User: A tryptophan sits on a strand of my target, a DUF4279 domain-containing protein from Alphaproteobacteria, right where a minibinder is modelled to dock. How do the two fit together?

Target: MTAAIGGFRTNRTFIGDEVNDVFWVESRHTPAMLTLCITGFDVDPTLVTKTIGFEPTSIGRIGEPSPSGRPRTFNGWWHEAEGQRLAGGKQHNDALVRILDNLKGREDRFAELRRSIRPKRVTVYGGLYVPSNQQCGVWLEPDQMKLLAACGVGWGLDLFTAD

Starting binder: MRRRRRRSRLRLFIEIEDDGIYIRILSRDRRPRRVTIFIEFRDDGIDIEIYNRDRPIEIYVPPEDRPRVRIEYDPEEEELIVYVRRRRR

Folding the sequences together gives this model.
């Protein structure tokens, strides 16, 4: 078979021979700014700081009130880029570079994070505002992809359209 | 004429190329819609999850094939099209 071309209408689509487990996001609350999110671990968030070697902008502890007033159901560690609400494509890419600079040289520390703390999710995550009647683009270069892979860090995007 | 149907003109393109991963988004002036994408880079490949409301889609790109992949997603019609070009032998 030379190539497969087709459309899928499904909740699950696979490329390759095996089915991976569906990875669920426990929280879909979108950060206002692009944020390194480390969530779903059983130790105090200050141990994350000690492990990876730089400060969060905020932390959350199970049982404590969230900003909405509801008790938190998971421990969290967040480092957000300084920012406005939802960024456009250029602003997103610029913030991404700054956050990724915090990962450089810390590959071994993130390996320790995965081994010792084992957070459920480690992701650079944020919203992207897509202006009406425009095309918006974000991208990763090979070195950025290698850095994310070496640190075990994902890339998450919430796309919002304007009306 | 009074119509109740809603149309999203958001089109999402994810392209995996030799020189990187590109996400292109085309939006037309329509109602707000939220689509979430998570991409994980693992030793055994690239895992892409797309969430539109409560209907997650997972796409796994294995590393040994190193295919050039183009993903087109229409969240309004909930239509996913994946184009794959095999790596040369």
């Amino acid at each position: 078979m030379t190539a497969a071309i087709g459309g899928f209408r499904t909740n699950r689509t696979f490329i390759g021979d095996e089915v991976n487990d569906v990875f669920w996001v426990e929280s879909r609350h979108t950060p206002a700014m692009l944020t390194l999110c480390i969530t779903g671990f059983d130790v105090d968030p200050t141990l994350v700081t000690k492990t990876i070697g730089f400060e969060p902008t905020s932390i959350g502890r199970i049982g404590e009130p969230s900003p909405s007033g509801r008790p938190r159901t998971f421990n969290g560690w967040w480092h957000e880029a300084e920012g406005q609400r939802l960024a456009g494509g250029k602003q997103h890419n610029d913030a991404l570079v700054r956050i990724l600079d915090n990962l450089k040289g810390r590959e071994d520390r993130f390996a320790e994070l995965r081994r010792s703390i084992r957070p459920k999710r480690v992701t650079v995550y944020g919203g992207l505002y897509v202006p009406s009647n425009q095309q918006c683009g974000v991208w990763l270069e090979p070195d950025q992809m290698k850095l994310l892979a070496a640190c075990g860090v994902g890339w998450g995007l919430d796309l919002f359209t304007a009306d | 004429m009074r119509r109740r149907r809603r149309r999203s003109r958001l089109r999402l393109f994810i392209e995996i190329e030799d020189d990187g991963i590109y996400i292109r988004i085309l939006s037309r002036d329509r109602r707000p819609r939220r689509v979430t994408i998570f991409i994980e880079f693992r030793d055994d490949g690239i895992d892409i999850e797309i969430y539109n409301r409560d209907r997650p889609i997972e796409i796994y790109v294995p590393p040994e094939d190193r295919p050039r992949v183009r993903i087109e997603y229409d969240p309004e019609e909930e239509e996913l099209i994946v184009y794959v070009r095999r790596r040369r032998r």

Advisor: That is the target's Trp155, and binder residues Ile23 and Ile39 both rest against it. The binder's second strand pairs, backbone to backbone, with the target from Asn133 to Leu140, while its third strand pairs with the stretch from Trp155 to Thr161. All structures and shifts in binding described here are computational predictions, not experimental observations. Each round makes one or more changes to the template, meaning the best binder so far.

User: What does p.Glu77Ile do?

Advisor: Predicted binding is weaker, so the starting design remains the template. Glu77 lies in a binder loop with no steady target contact, yet with isoleucine there the binder cannot be placed reliably. The contacts don't explain this.

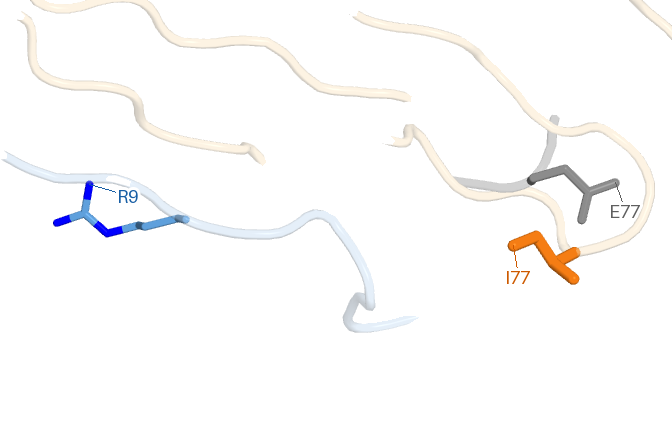
The p.Glu77Ile change near target Arg9, with the old side chain gray, the new one orange and target residues blue. Here and below, any dashes link polar atoms that lie close in one sampled model; the text follows the consensus of the predictions, so the two can differ.

User: What about p.Arg31Gln with p.Leu80Ile?

Advisor: The pair performs about the same in silico, and neither is kept. The backbone of binder loop residue Arg31 hydrogen-bonds to target Thr161, whereas glutamine only grazes Thr161 and Ala162. On the binder's seventh strand, Leu80 has no steady contact and isoleucine just brushes target Phe8. Binder Ile37 also loses its packing against target Leu159.

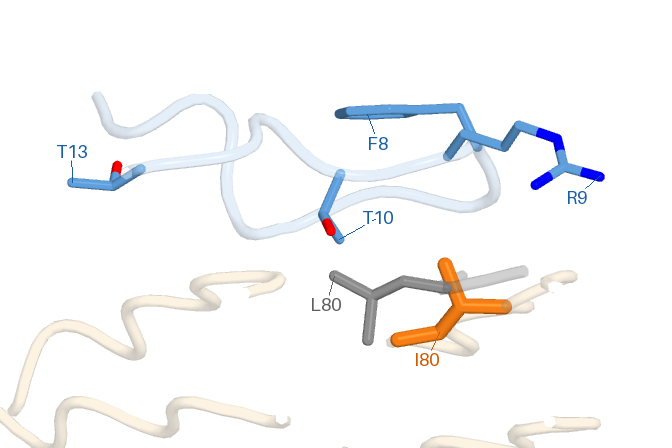
The p.Leu80Ile change with target Phe8, Arg9, Thr10 and Thr13.

User: And p.Ile23Leu?

Advisor: Predicted binding is essentially unchanged, and the template stands. Leucine keeps the backbone bond to target Val138 and the packing against Val138 and Trp155, but no longer reaches Leu157. Elsewhere, binder Glu49 loses its salt bridge to target Arg121, and binder Val82 leaves target Phe8. A similar hydrophobic side chain seems adequate here.

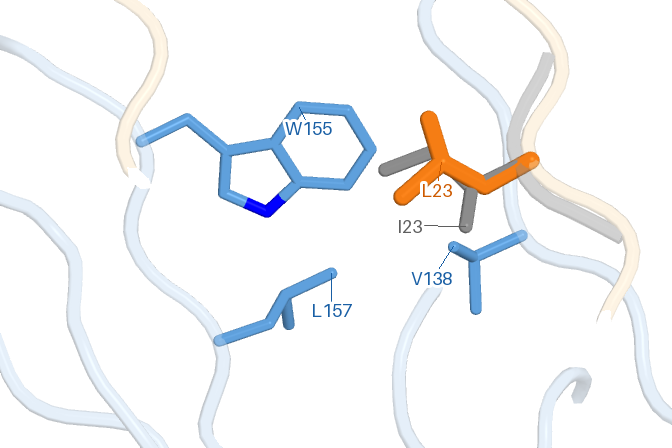
The p.Ile23Leu change with target Val138, Trp155 and Leu157.

User: How do p.Ile39Ala and p.Arg55Lys fare together?

Advisor: They underperform in silico and are dropped. Ile39 meets target Trp155 through both backbone and side chain, while Arg55, in a binder loop, has no steady partner. The variant has no dependable docked position. Alanine plausibly covers too little of the tryptophan ring, but this round cannot separate the two changes.

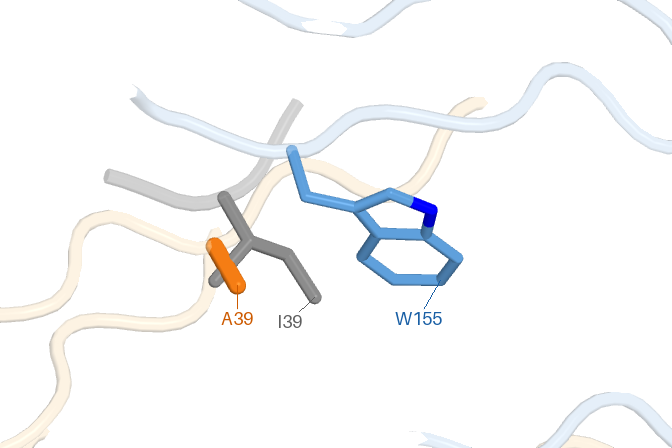
The p.Ile39Ala change beside target Trp155.

User: What happens with p.Ile25Val?

Advisor: This variant is predicted to bind more tightly and becomes the template. On the second strand, valine does what isoleucine does, lying against target Val130 and Leu159 and pairing with the backbone of Cys136. Both are beta-branched and suit strands. Being one carbon smaller may ease the fit, though the contacts show no difference.

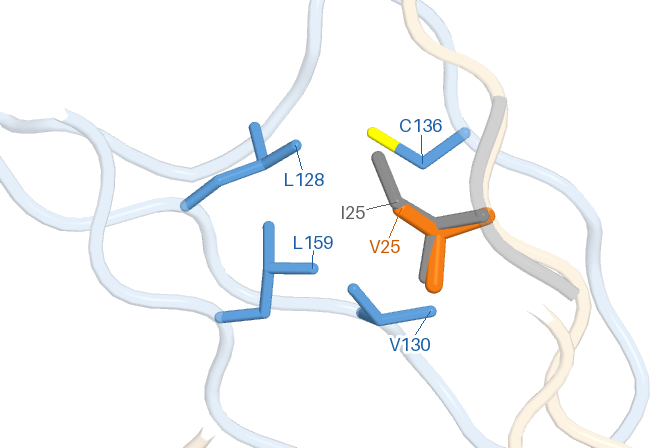
The p.Ile25Val change among target Leu128, Val130, Cys136 and Leu159.

User: And p.Arg30Glu?

Advisor: It is predicted to destabilize the complex, so arginine stays. In this binder loop, Arg30 leans on target Asp163, while glutamate makes only glancing contact with Ser132, Ala162 and Asp163. Putting a negative charge beside an aspartate probably replaces attraction with repulsion.

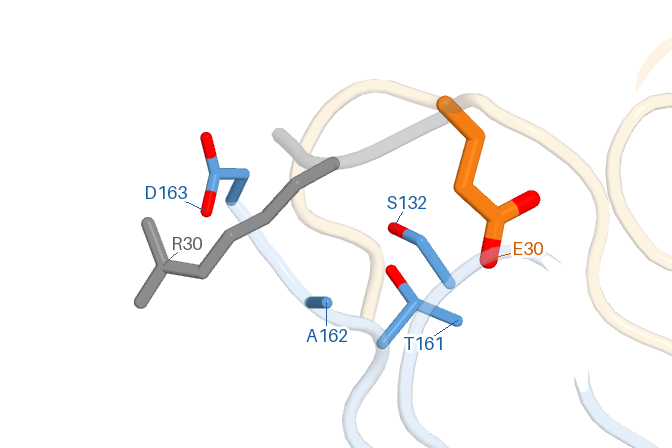
The p.Arg30Glu change with target Ser132, Thr161, Ala162 and Asp163.

User: What does p.Tyr22Glu give?

Advisor: Predicted binding holds level, and the change is not adopted. Either side chain lies against target Trp139 from the second strand, although binder Arg34 loses contact with target Arg28 in the variant. Glutamate's methylene groups may offer enough surface that an aromatic ring is unnecessary.

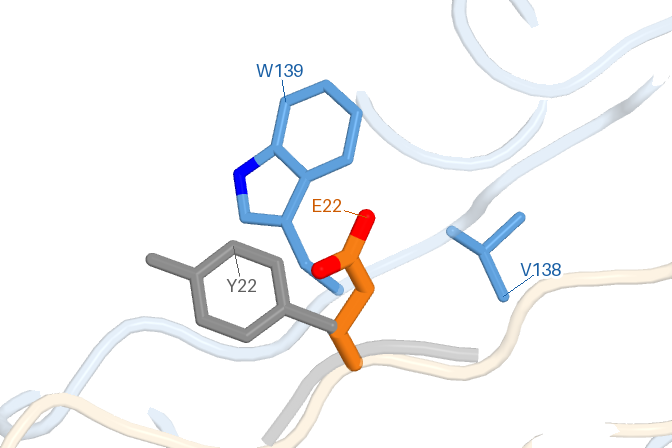
The p.Tyr22Glu change beside target Val138 and Trp139.

User: How about p.Ile21Glu plus p.Leu80Asp?

Advisor: Predicted binding is much weaker, and both are discarded. Binder Ile21 pairs with the backbone of target Leu140 and nestles against Met145, while binder Leu80 has no steady contact. The variant cannot be docked with confidence. Burying a charge against that hydrophobic patch is a likely cost, but aspartate could also disturb the binder's seventh strand, and neither change is tested alone.

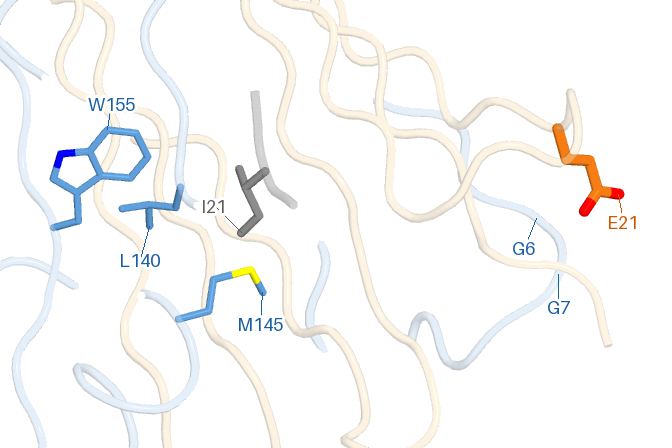
The p.Ile21Glu change, laid onto the template's pose, with target Gly6, Gly7, Leu140, Met145 and Trp155.

User: And p.Phe41Tyr?

Advisor: The design is predicted to bind far more weakly, so phenylalanine remains. On the third strand, Phe41 fits among target Leu140, Met145, Leu148 and Ala149; with tyrosine, no trustworthy arrangement of the complex emerges. Tyrosine adds only a hydroxyl, which suggests that this nonpolar pocket lacks either room or a hydrogen-bond partner for it.

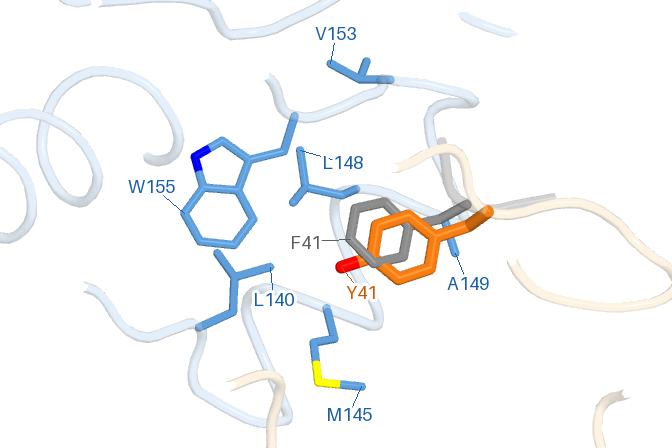
The p.Phe41Tyr change among target Leu140, Met145, Leu148, Ala149, Val153 and Trp155.

User: What comes of p.Glu78Lys?

Advisor: It underperforms in silico and is set aside. Neither residue at this seventh-strand position touches the target steadily, and binder Ile21 even gains packing against target Leu140. The interface offers no clear reason for the result.

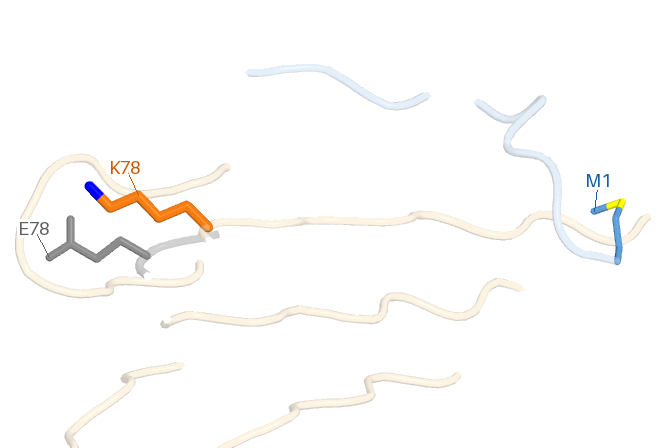
The p.Glu78Lys change with target Met1.

User: What about p.Leu12Phe?

Advisor: Predicted binding is weaker, and the template keeps leucine. Both side chains reach target Leu159 from the first strand, but with phenylalanine the binder shifts position. Binder Val35 gains contact with that leucine, while binder Arg34 moves off target Arg28, losing both packing and a close approach of like charges. The bulkier ring may force a poorer overall fit.

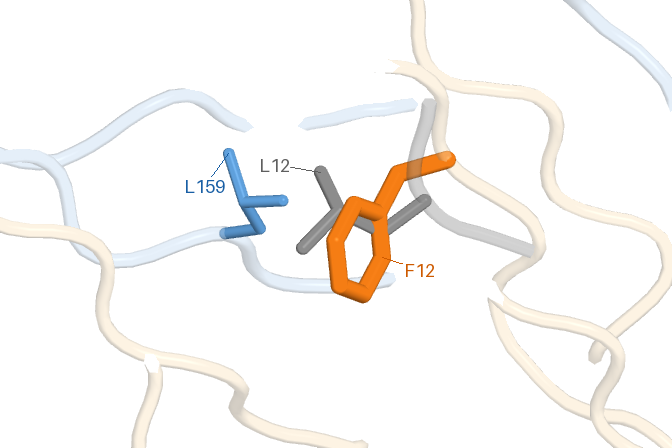
The p.Leu12Phe change beside target Leu159.

User: And p.Val84Glu?

Advisor: The complex is predicted to be about as stable, so the template stays. Val84, on the seventh strand, sits against target Gly6, whereas glutamate only skims Gly6 and Gly7. Binder Ile23 also loses its packing with target Val138. The glycine contact appears to matter little.

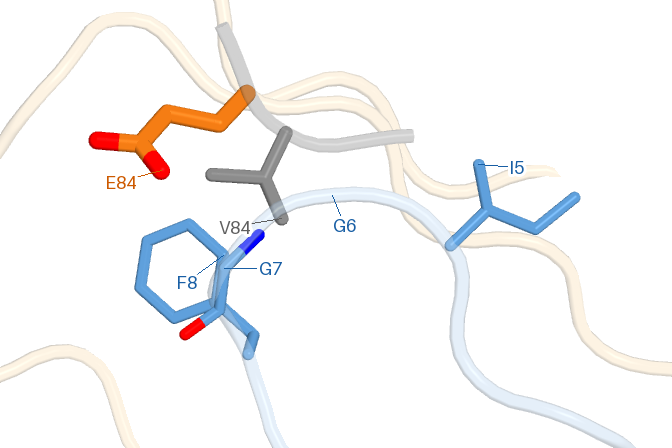
The p.Val84Glu change with target Ile5, Gly6, Gly7 and Phe8.

User: How does p.Leu26Ile do?

Advisor: It outperforms the template in silico and is carried forward. Old and new side chains both lie against target Gln135, and the backbone of binder Asp29 gains a hydrogen bond to target Ser132. Isoleucine's preference for strands may steady the second strand and help position the loop after it.

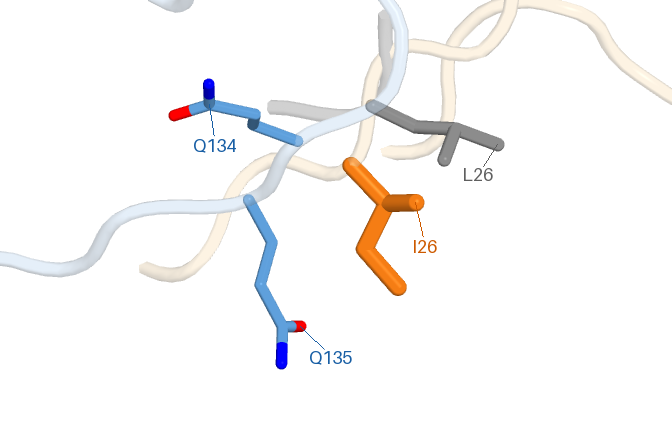
The p.Leu26Ile change beside target Gln134 and Gln135.

User: What about p.Asp29Thr with p.Arg55Glu?

Advisor: Together they are predicted to stabilize the complex, and both enter the template. Both are in binder loops. Threonine keeps the backbone bond to target Ser132, and position 55 has no steady target contact before or after. The contacts don't account for the gain, and neither change can be credited alone.

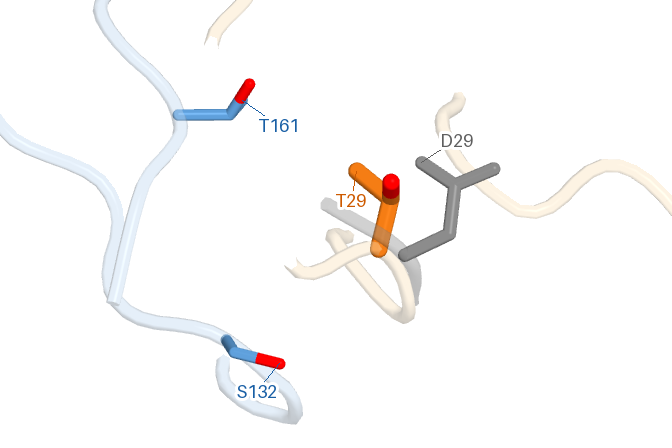
The p.Asp29Thr change with target Ser132 and Thr161.

User: And p.Val69Thr?

Advisor: There is no real difference in predicted binding, so valine stays. Val69, on the sixth strand, touches target Phe8, a contact that the similarly shaped but more polar threonine gives up. Binder Phe38 also parts from target Trp24. Both contacts seem dispensable in this setting.

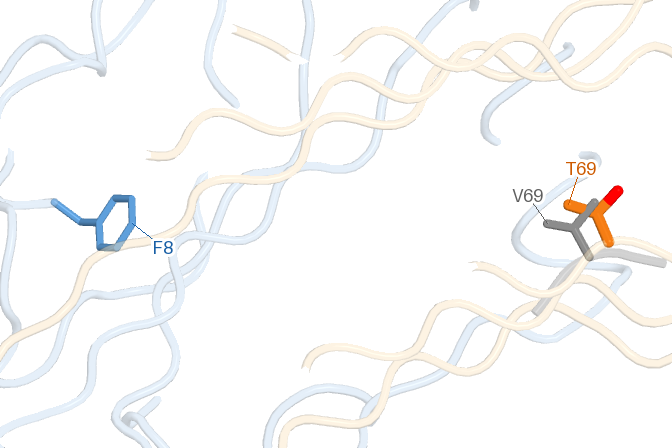
The p.Val69Thr change with target Phe8.

User: What does p.Thr36Ile do?

Advisor: It matches the template in silico and is not kept. On the third strand, Thr36 touches target Trp24 and Asp158 and hydrogen-bonds to the latter. Isoleucine, lacking a hydroxyl, retains only the packing against Asp158. That hydrogen bond may be worth little because water can satisfy the same groups.

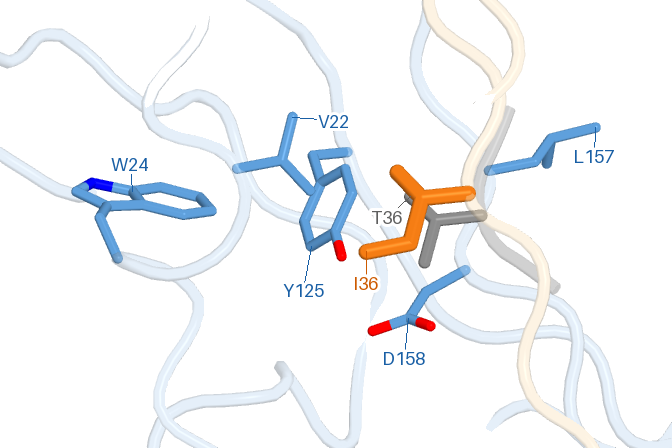
The p.Thr36Ile change with target Val22, Trp24, Tyr125, Leu157 and Asp158.

User: How about p.Ile59Thr?

Advisor: It is predicted to destabilize the complex severely and is dropped. Ile59, on the fifth strand, presses against target Phe8, which threonine scarcely reaches. The backbone bond from binder Arg31 to target Thr161 disappears too. Since other binder positions lose Phe8 contact harmlessly, the smaller, polar residue may also be upsetting the binder's own packing or seating.

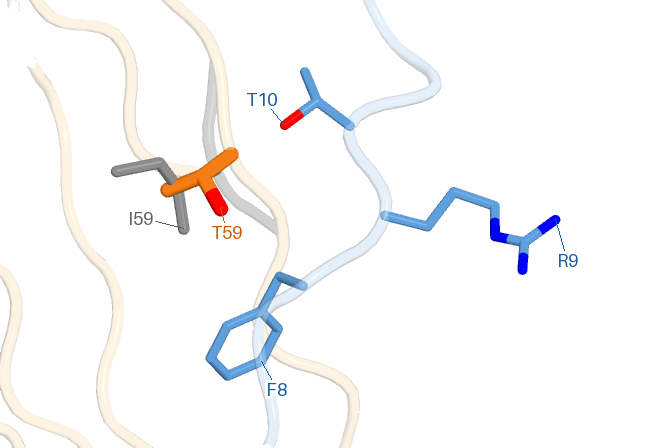
The p.Ile59Thr change with target Phe8, Arg9 and Thr10.

User: And p.Ser27Asn?

Advisor: Predicted binding is stronger, making this the new template. Ser27, on the second strand, pairs with the backbone of target Asn133 and Gln134. Asparagine preserves that pairing, adds hydrogen bonds to the backbone of target Val130 and Pro131, and fits against Val130 and Thr161. Its longer amide side chain probably reaches groups that serine cannot. Binder Tyr51 also gains contact with target Trp24.

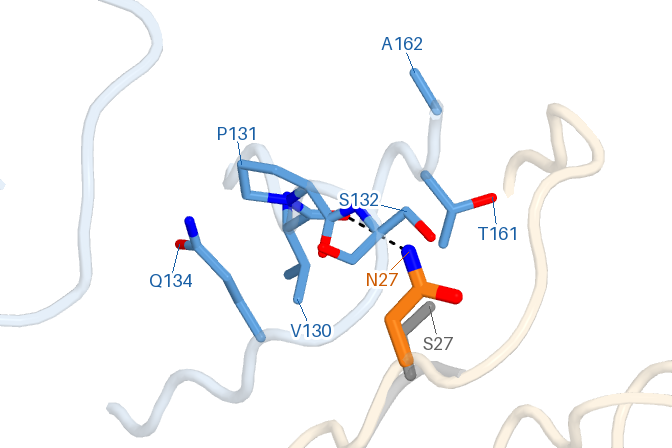
The p.Ser27Asn change among target Val130, Pro131, Ser132, Gln134, Thr161 and Ala162.

User: Which design is best overall?

Advisor: The one carrying p.Ile25Val, p.Leu26Ile, p.Ser27Asn, p.Asp29Thr and p.Arg55Glu. It is predicted to bind far more tightly than the starting design, and its interface is modelled with confidence.

Its sequence: MRRRRRRSRLRLFIEIEDDGIYIRVINRTRRPRRVTIFIEFRDDGIDIEIYNRDEPIEIYVPPEDRPRVRIEYDPEEEELIVYVRRRRR

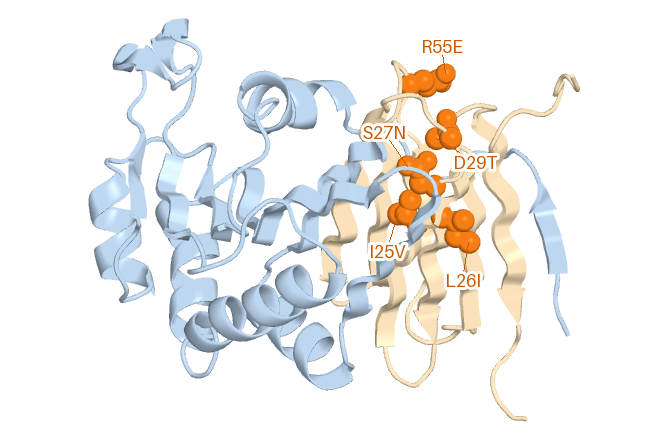
The whole final complex, with the target pale blue, the binder pale orange and side chains that differ from the start as orange spheres.

User: So what does this target want from a binder?

Advisor: The predictions favor two binder strands that pair with the target's backbone along Asn133 to Leu140 and Trp155 to Thr161, with closely fitted hydrophobic side chains. In the binder, that means phenylalanine at 41 for the pocket around target Met145, valine at 25 and leucine at 12 against target Leu159, and isoleucine at 59 near target Phe8 and Thr10. Isoleucines at 21 and 39 also look worth keeping, though the evidence comes from paired changes.

Toward the loop joining those strands, they favor isoleucine at binder position 26, asparagine at 27 to bond with the target's backbone, and arginine over glutamate at 30. Binder Thr29 and Glu55 are supported only as a pair. Positions 22, 23, 36, 69 and 84 each tolerate the replacement tried.

The predictions argue against a hydroxyl on the ring at binder position 41, a bulky ring at 12, a small polar residue at 59, an acid facing target Asp163 and, less certainly, a charge at 21 or a shortened side chain at 39. They also favor leaving binder Glu77 and Glu78 in place, although neither holds the target steadily.